Designing a small protein to bind FliT

The target is the flagellar protein FliT, from Gammaproteobacteria.

Target sequence: MAPTTDSAPIAAADDHERAARRLLELTREMLDLGHVGDWVLFAQREEERQALSRTIFATPVPRTAAPLVADCIRRVLDLDQELITLAEAHRDQASRAMRDAQRGRQAANAYRRFSR

Starting binder sequence: MSSESYIKRIDKLIEKAEKLEKRGKFNADKVRDIKTALQALKENDDEGDEDFLEAAAEYLAKQLEAQAQ

Here is the predicted structure of the unmutated complex.
Amino acid sequence: MAPTTDSAPIAAADDHERAARRLLELTREMLDLGHVGDWVLFAQREEERQALSRTIFATPVPRTAAPLVADCIRRVLDLDQELITLAEAHRDQASRAMRDAQRGRQAANAYRRFSR
Amino acid sequence: MSSESYIKRIDKLIEKAEKLEKRGKFNADKVRDIKTALQALKENDDEGDEDFLEAAAEYLAKQLEAQAQ
Repeated sequence: MAPTTDSAPIAAADDHERAARRLLELTREMLDLGHVGDWVLFAQREEERQALSRTIFATPVPRTAAPLVADCIRRVLDLDQELITLAEAHRDQASRAMRDAQRGRQAANAYRRFSR
Repeated sequence: MSSESYIKRIDKLIEKAEKLEKRGKFNADKVRDIKTALQALKENDDEGDEDFLEAAAEYLAKQLEAQAQ
């Protein structure tokens, strides 16, 4: 739960902590999306993760926020192993299906033009 | 792990990012963002929070690896 409004100087540490927690939340959402096979939303969430990563590293992380941000990142890293496995399996499956469909079309075209 | 070893690891990741920029045209902006984050980590290396820097470098390394296709 986000804290109530505070003064602007404290907002920098809050911003990094908030972005790190959101990065972890997005990672959990991506696992759910990968398991149900919604790869369009999966890719959209990955784009959001990349935008958050830019925000987190655009300015130095305050030392008071660093332990929380590091903990969130380590939890994301643990979940990322599963995400990468899911995404690679999907890419390999889609790539193989594309190459098989393309080979089938090429073979059919060659058969029509010249007898093999 | 000493700060010299950590700096060398970040430098190697920046080199990898530069190679990937040359190879991938669609993801070049994403790779540049990762490179910029790595440079910021290196600039912020005054031995403050090594645990954070190690976690961040590992995260960015994985993000960079995802762009290597």

Every structure and verdict here comes from prediction, and no affinity has been measured.

We begin with histidine in place of Phe52, in the binder's third helix. Relative to the starting design, this is likely to be very detrimental to binding, so we keep phenylalanine. Its ring lies against the target's Phe57, Val61 and Val69, whereas histidine holds on to Val61 alone, and the binder's Asp51 loses its salt bridge to the target's Arg74. A smaller, more polar ring probably suits this greasy patch poorly.

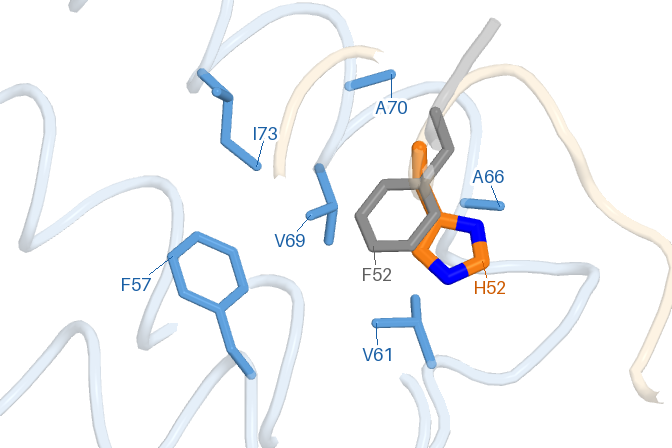
Histidine in place of Phe52 near the target's Phe57, Val61 and Val69, with the old side chain gray, the new one orange and target residues blue. These views use one predicted model apiece and draw its polar contacts as dashes; only those that persist from model to model count as bonds in the text.

Next come glycine in place of Ala37, in the second helix, and lysine in place of Gln63, in the third. If tested, this mutant should come out level with the best design so far. Glycine gives up most of alanine's contact with the target's Phe57. Lysine, where glutamine only grazed the target, forms a salt bridge with its Glu46 but sits near its positive Arg49. Gains and losses may cancel, and we keep neither change.

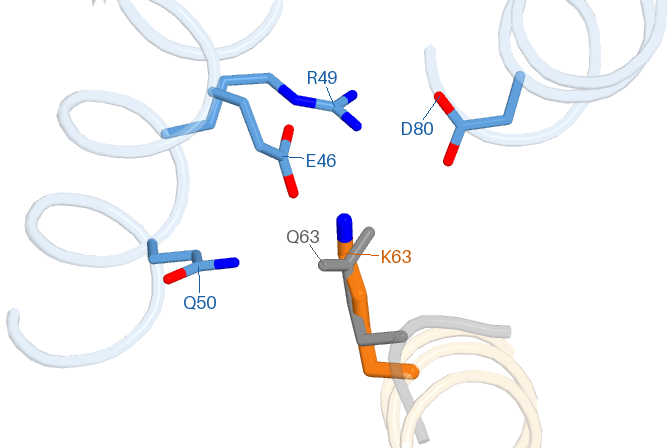
Lysine in place of Gln63, with the target's Glu46, Arg49, Gln50 and Asp80.

Now take arginine in place of Lys30, in the second helix. Our model estimates that it boosts binding, and it becomes the best design so far. Both side chains are long and positive, and both rest against the target's Gln50. Elsewhere, the backbone of the binder's Glu47 gains a hydrogen bond to the target's Arg63, but the contacts at position 30 itself do not explain the gain.

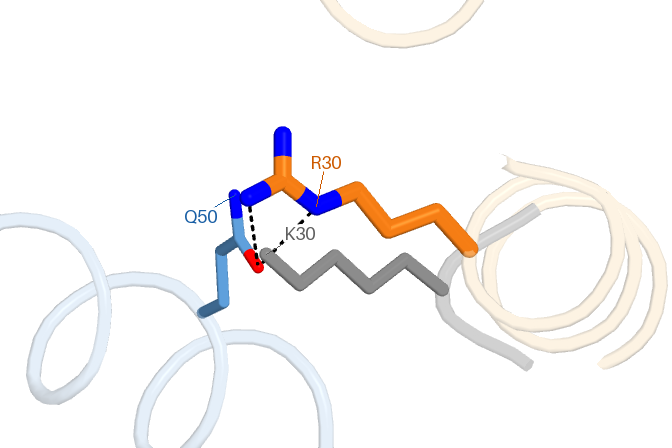
Arginine in place of Lys30, beside the target's Gln50.

On that background we put glutamine in place of Gly48, in the loop before the third helix, and serine in place of Gln69, at the binder's tail. Predicted affinity stands above that of the best design so far, and we carry both forward. Glycine hardly reached the target, but glutamine leans on its Pro60 and hydrogen-bonds to the backbone of its Val61. An amide is a natural partner for exposed loop backbone. The bond to the target's Arg63 also passes from the binder's Glu47 to its Asp46. Serine merely brushes the target's Arg91, so glutamine looks the likelier contributor, though the two are not separated.

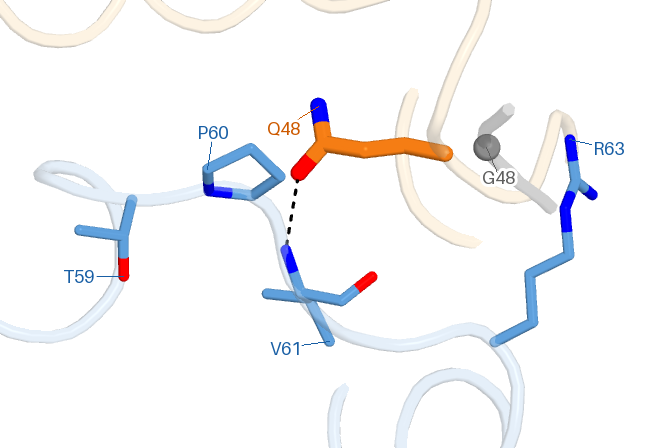
Glutamine in place of Gly48, with the target's Thr59, Pro60, Val61 and Arg63.

Consider tryptophan in place of Arg30, tryptophan in place of Phe52 and proline in place of Ala56. The predicted verdict is a severely impaired binder, which we discard. The binder shifts on the target. Its Trp30 settles against the target's Arg54, while its Trp52 keeps Val61 and picks up Ala66 but leaves Phe57, Val69 and Ile73. Despite new contacts elsewhere, the binder's Gln48 lets go of the target's loop. The bulkier ring may not fit, and proline may distort the third helix.

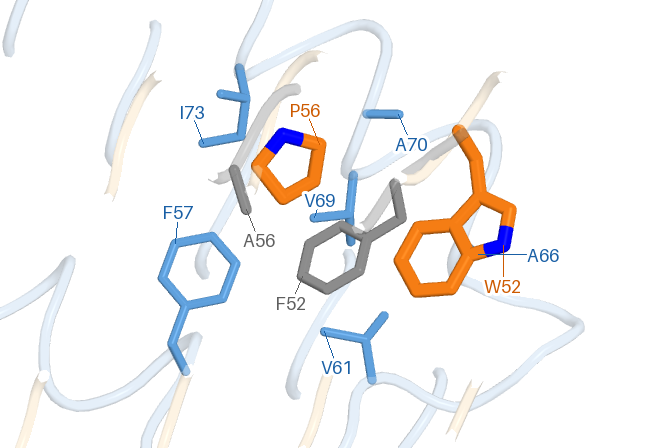
Tryptophan in place of Phe52 and proline in place of Ala56, near the target's Phe57, Val61, Ala66 and Ala70.

The next mutant alters the second helix, with glycine in place of Asp33, glutamate in place of Leu41 and lysine in place of Glu47. It is likely to bind far more weakly than the best design so far, and we drop it. Glycine removes the salt bridge to the target's Arg54, and glutamate presses a charge against its hydrophobic Phe57, which the binder's Phe52 no longer contacts. Lysine makes a backbone hydrogen bond to the target's Arg63 but brings like charges together. Any of these could contribute.

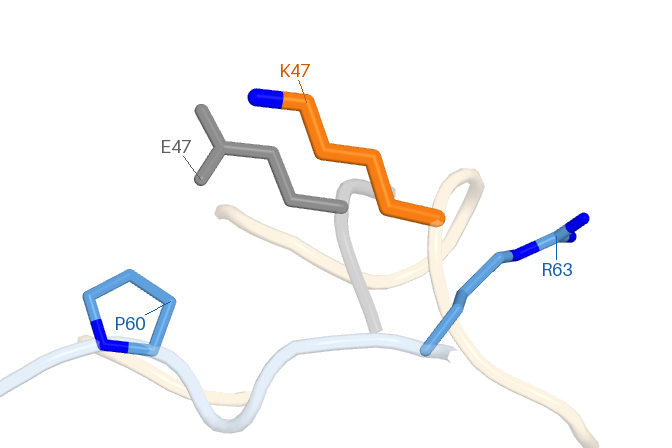
Lysine in place of Glu47, with the target's Pro60 and Arg63.

What about phenylalanine in place of Asp49, in the loop, with serine in place of Leu60, in the third helix? If tested, this pair should fall far behind the best design so far, so we leave it. The model cannot place the mutant reliably, and we have only the old contacts: aspartate against the target's Ala66, and leucine against its Phe57. Serine may strip away useful hydrophobic cover, or the new ring may crowd the loop.

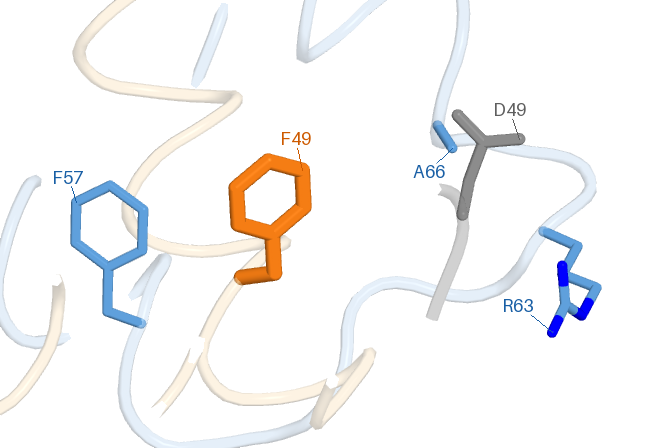
Phenylalanine in place of Asp49, overlaid on the earlier design's pose, with the target's Phe57, Arg63 and Ala66.

We turn to leucine in place of Ala37, lysine in place of Glu47 and glutamine in place of Tyr59. Our model estimates that binding is greatly diminished, and none is kept. Again there is no trustworthy arrangement to inspect. Tyrosine, on the third helix, had spanned the target's Phe57, Ile73, Val76 and Leu77, a nonpolar surface that glutamine would cover poorly. Leucine might also be too large where alanine met Phe57, and the lysine remains a suspect.

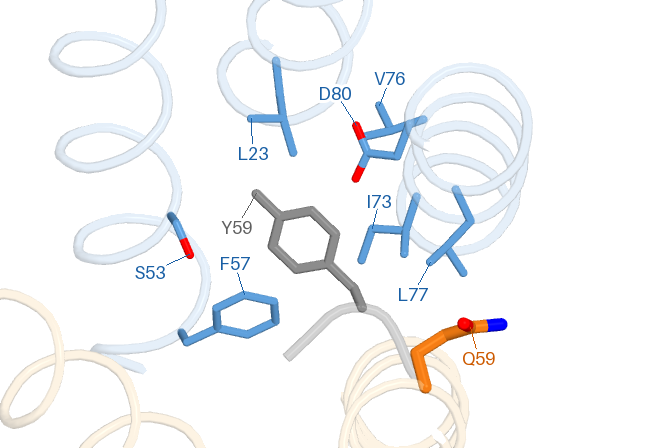
Glutamine in place of Tyr59, overlaid on the earlier design's pose, near the target's Phe57, Ile73, Val76 and Leu77.

Here we have histidine in place of Asn44, in the second helix, alanine in place of Gln48, and tyrosine in place of Glu58, in the third. Predicted affinity stands below that of the best design so far, which we retain. Histidine and tyrosine preserve their predecessors' contacts with the target's Pro60 and Leu77, respectively. Alanine, however, loses glutamine's hold on the target's Pro60 and Val61, which plausibly accounts for some of the decline.

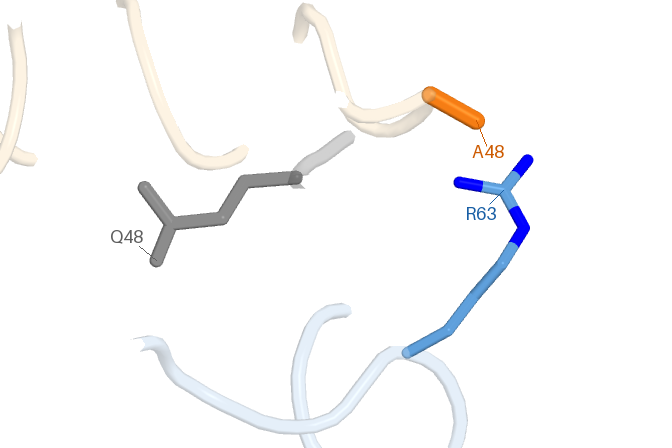
Alanine in place of Gln48 near the target's Arg63, with the old binder overlaid on the new pose.

Now for asparagine in place of Asp33, glycine in place of Asp46 and glycine in place of Phe52. The predicted verdict is a heavily impaired binder with no dependable docking position, and we set it aside. The charge that paired with the target's Arg54 is gone, as is the ring that filled its hydrophobic patch. Glycine may also loosen the backbone that bonded to its Arg63. We cannot divide the blame.

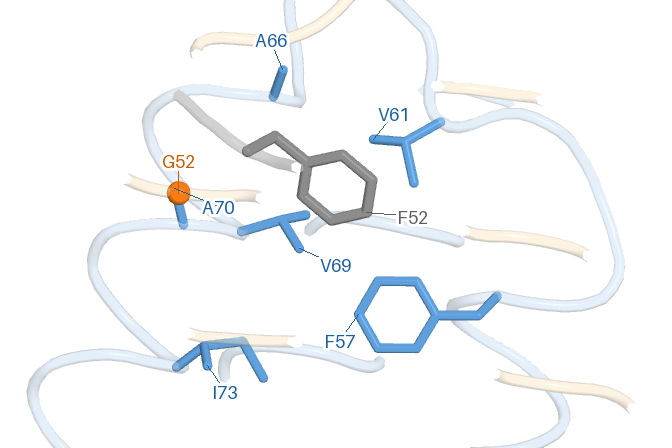
Glycine in place of Phe52, with the target's Phe57, Val61, Val69 and Ile73.

Moving to the first helix, we try alanine in place of Glu15. Relative to the best design so far, this is likely neutral for binding, and it is not adopted. Neither residue makes lasting contact with the target, so the lost charge probably had no partner there.

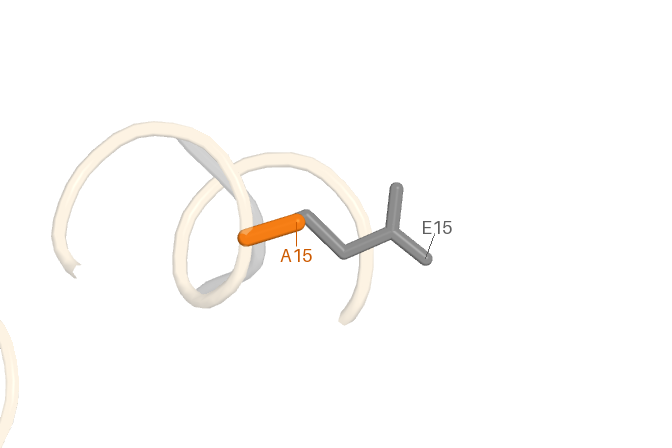
Alanine in place of Glu15, with no target residue close enough to show.

In the same helix comes glutamate in place of Lys12. If tested, it should finish even with the best design so far, so lysine stays. Both side chains are away from the interface, which presumably explains why even a reversed charge is tolerated.

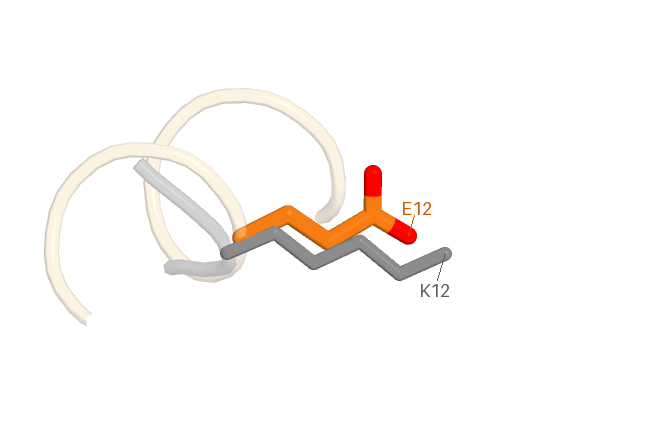
Glutamate in place of Lys12, with no target residue near enough to draw.

Back in the second helix, we put threonine in place of Gln39 and methionine in place of Ala40. Our model estimates that binding is essentially unchanged, and we do not keep the pair. Position 39 stays clear of the target. Methionine stretches across the target's Phe57, Thr59 and Pro60, where alanine only skimmed Phe57. More contact, then, need not bring a better prediction.

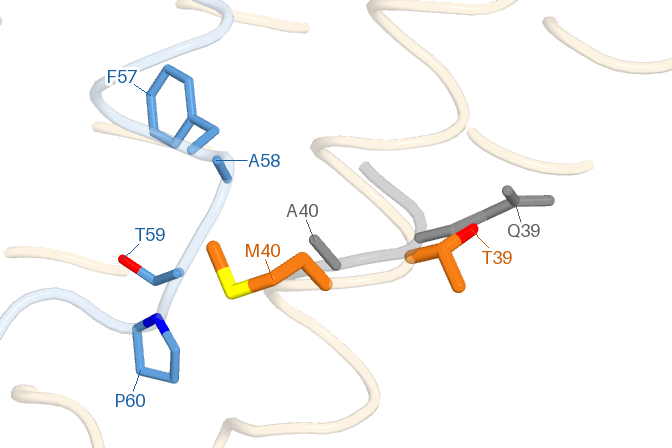
Methionine in place of Ala40 and threonine in place of Gln39, with the target's Phe57, Ala58, Thr59 and Pro60.

Next are tyrosine in place of Glu47, glycine in place of Ala55 and serine in place of Ala56. Predicted affinity falls below that of the best design so far, and we move on without them. Tyrosine finds no stable partner, and serine still meets the target's Phe57. Glycine loses the snug fit of alanine against the target's Ala70, Ile73 and Arg74, and may weaken the third helix. The binder's Gln48 also releases the target's loop, so the cost may be spread out.

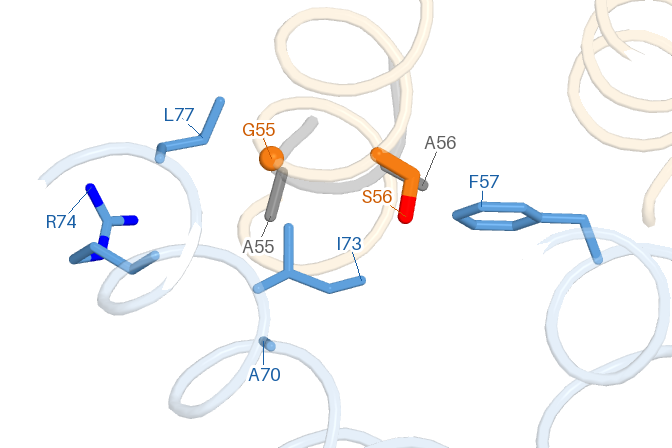
Glycine in place of Ala55 and serine in place of Ala56, with the target's Phe57, Ala70, Ile73, Arg74 and Leu77.

Another mutant combines arginine in place of Tyr6, methionine in place of Ala40 and valine in place of Ala66. The predicted verdict is an improved binder, and all three enter the best design so far. Position 6, in the first helix, remains off the interface. Methionine again covers the target's Phe57, Thr59 and Pro60, and valine, late in the third helix, reaches its Ile84, which alanine did not. Since methionine brought no gain in its earlier pairing, this new hydrophobic contact is a tempting explanation, but valine is not tested alone.

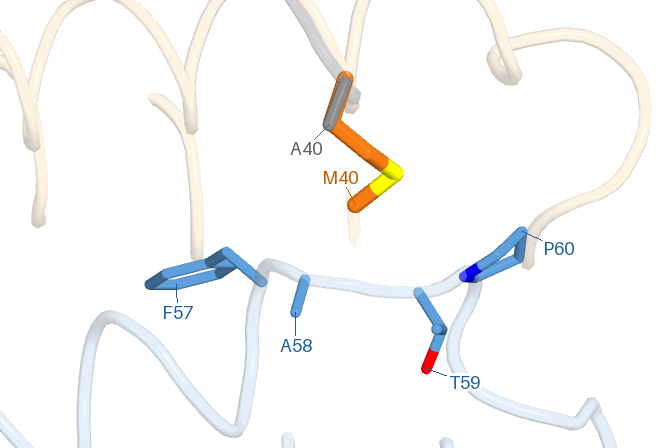
Methionine in place of Ala40, beside the target's Phe57, Ala58, Thr59 and Pro60.

From this design we try lysine in place of Glu50, at the start of the third helix. It is likely to leave binding where it is, and we keep glutamate. Although close in sequence to interface residues, neither side chain steadily engages the target, so the charge here seems to matter little.

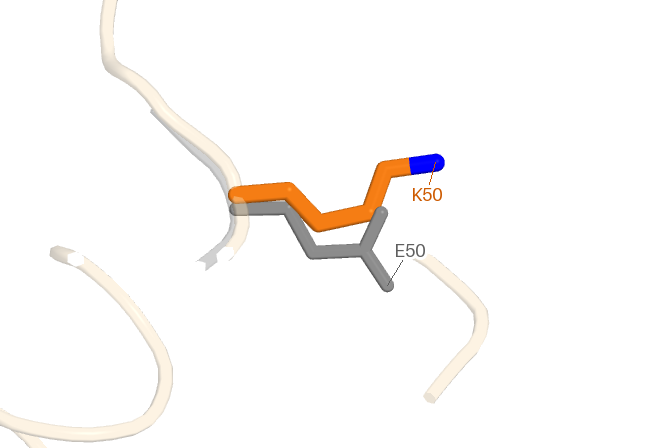
Lysine in place of Glu50, with no target residue within drawing range.

Then come asparagine in place of Arg30, alanine in place of Leu41 and tyrosine in place of Glu47, all in the second helix. If tested, this mutant should trail the best design so far by a wide margin, and we reject it. The model finds no convincing way to seat it. The original residues only grazed the target, at its Glu47, Phe57, Pro60 and Arg63, so their contacts do not explain a loss this large.

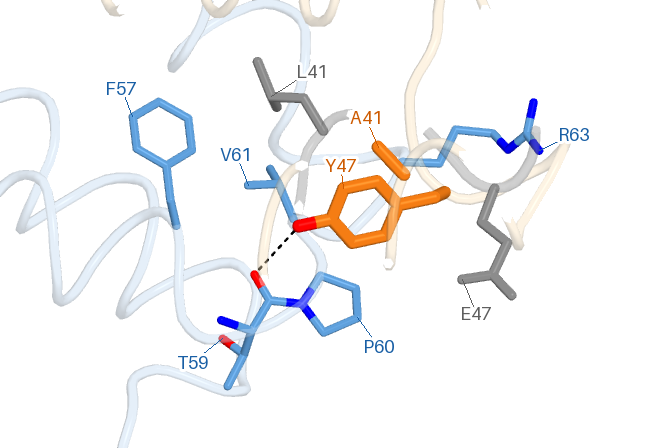
Tyrosine in place of Glu47 and alanine in place of Leu41, near the target's Phe57, Pro60 and Arg63.

Now we put valine in place of Asn44 and tyrosine in place of Phe52. Our model estimates no real change in binding, so the best design so far stands. Valine rests on the target's Pro60 as asparagine did. Tyrosine keeps the target's Val61 and Val69 but not its Phe57 or Ile73, while the binder's Arg30 and Glu47 regain contacts. Histidine also left Phe57 and fared much worse, which suggests that the size and nonpolar character of the ring matter more than that particular contact.

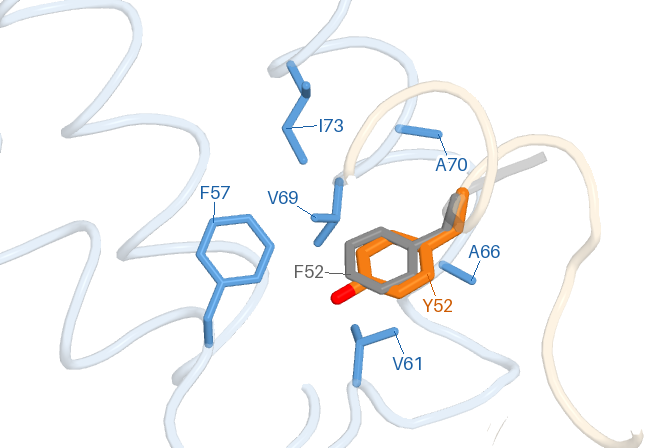
Tyrosine in place of Phe52, with the target's Phe57, Val61, Val69 and Ile73.

Take glycine in place of Gln48, asparagine in place of Asp49 and lysine in place of Glu58. Predicted affinity is lower than that of the best design so far, and these changes are left behind. Glycine abandons the target's Pro60 and Val61, although asparagine leaves its Ala66 to take over the bond to the Val61 backbone. Lysine still lies against the target's Leu77, but the binder's Lys62 loses that contact. The result again fits a useful role for Gln48, without isolating it.

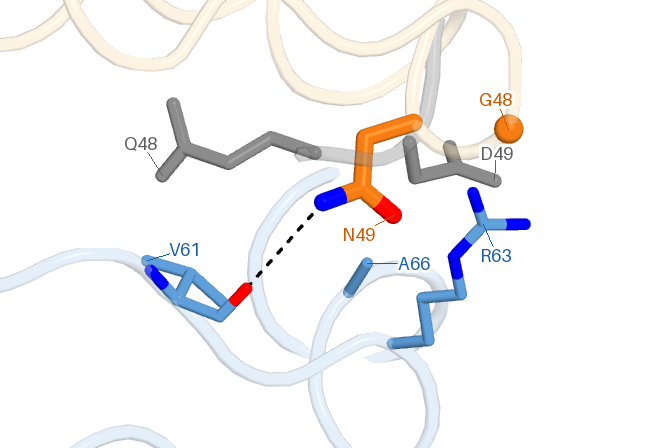
Glycine in place of Gln48 and asparagine in place of Asp49, with the target's Val61, Arg63 and Ala66 and the old binder overlaid on the new pose.

The best design overall therefore carries Arg6, Arg30, Met40, Gln48, Val66 and Ser69. It is predicted to bind far better than the starting design, and its interface is modelled with confidence.

Final binder sequence: MSSESRIKRIDKLIEKAEKLEKRGKFNADRVRDIKTALQMLKENDDEQDEDFLEAAAEYLAKQLEVQAS

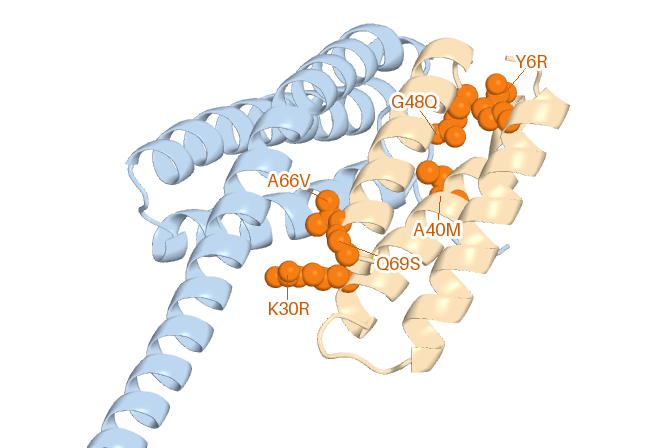
The final complex, with the target pale blue, the binder pale orange and side chains that differ from the start as orange spheres.

So what does FliT want? The predictions favor a hydrophobic face, built on the binder's second and third helices, covering the target's Phe57, Val61, Val69, Ile73, Val76 and Leu77. The clearest preference is for phenylalanine at binder position 52, with tyrosine tolerated alongside Val44. Evidence from combined changes supports keeping the aromatic Tyr59, the hydrophobic Leu60 and small alanines at 55 and 56. Met40 and Val66 extend this face toward the target's Pro60 and Ile84.

Around that core, the predictions favor glutamine at binder position 48 to meet the target's loop, and arginine over lysine at 30. The binder's Asp33 and Asp51 supply negative partners for the target's Arg54 and Arg74, while positions 12, 15 and 50 tolerate the changes tried. They argue against histidine at 52 and, less directly, against polar residues in the hydrophobic face, glycine or proline at the third helix's contact positions, and giving up Asp33 or Glu47.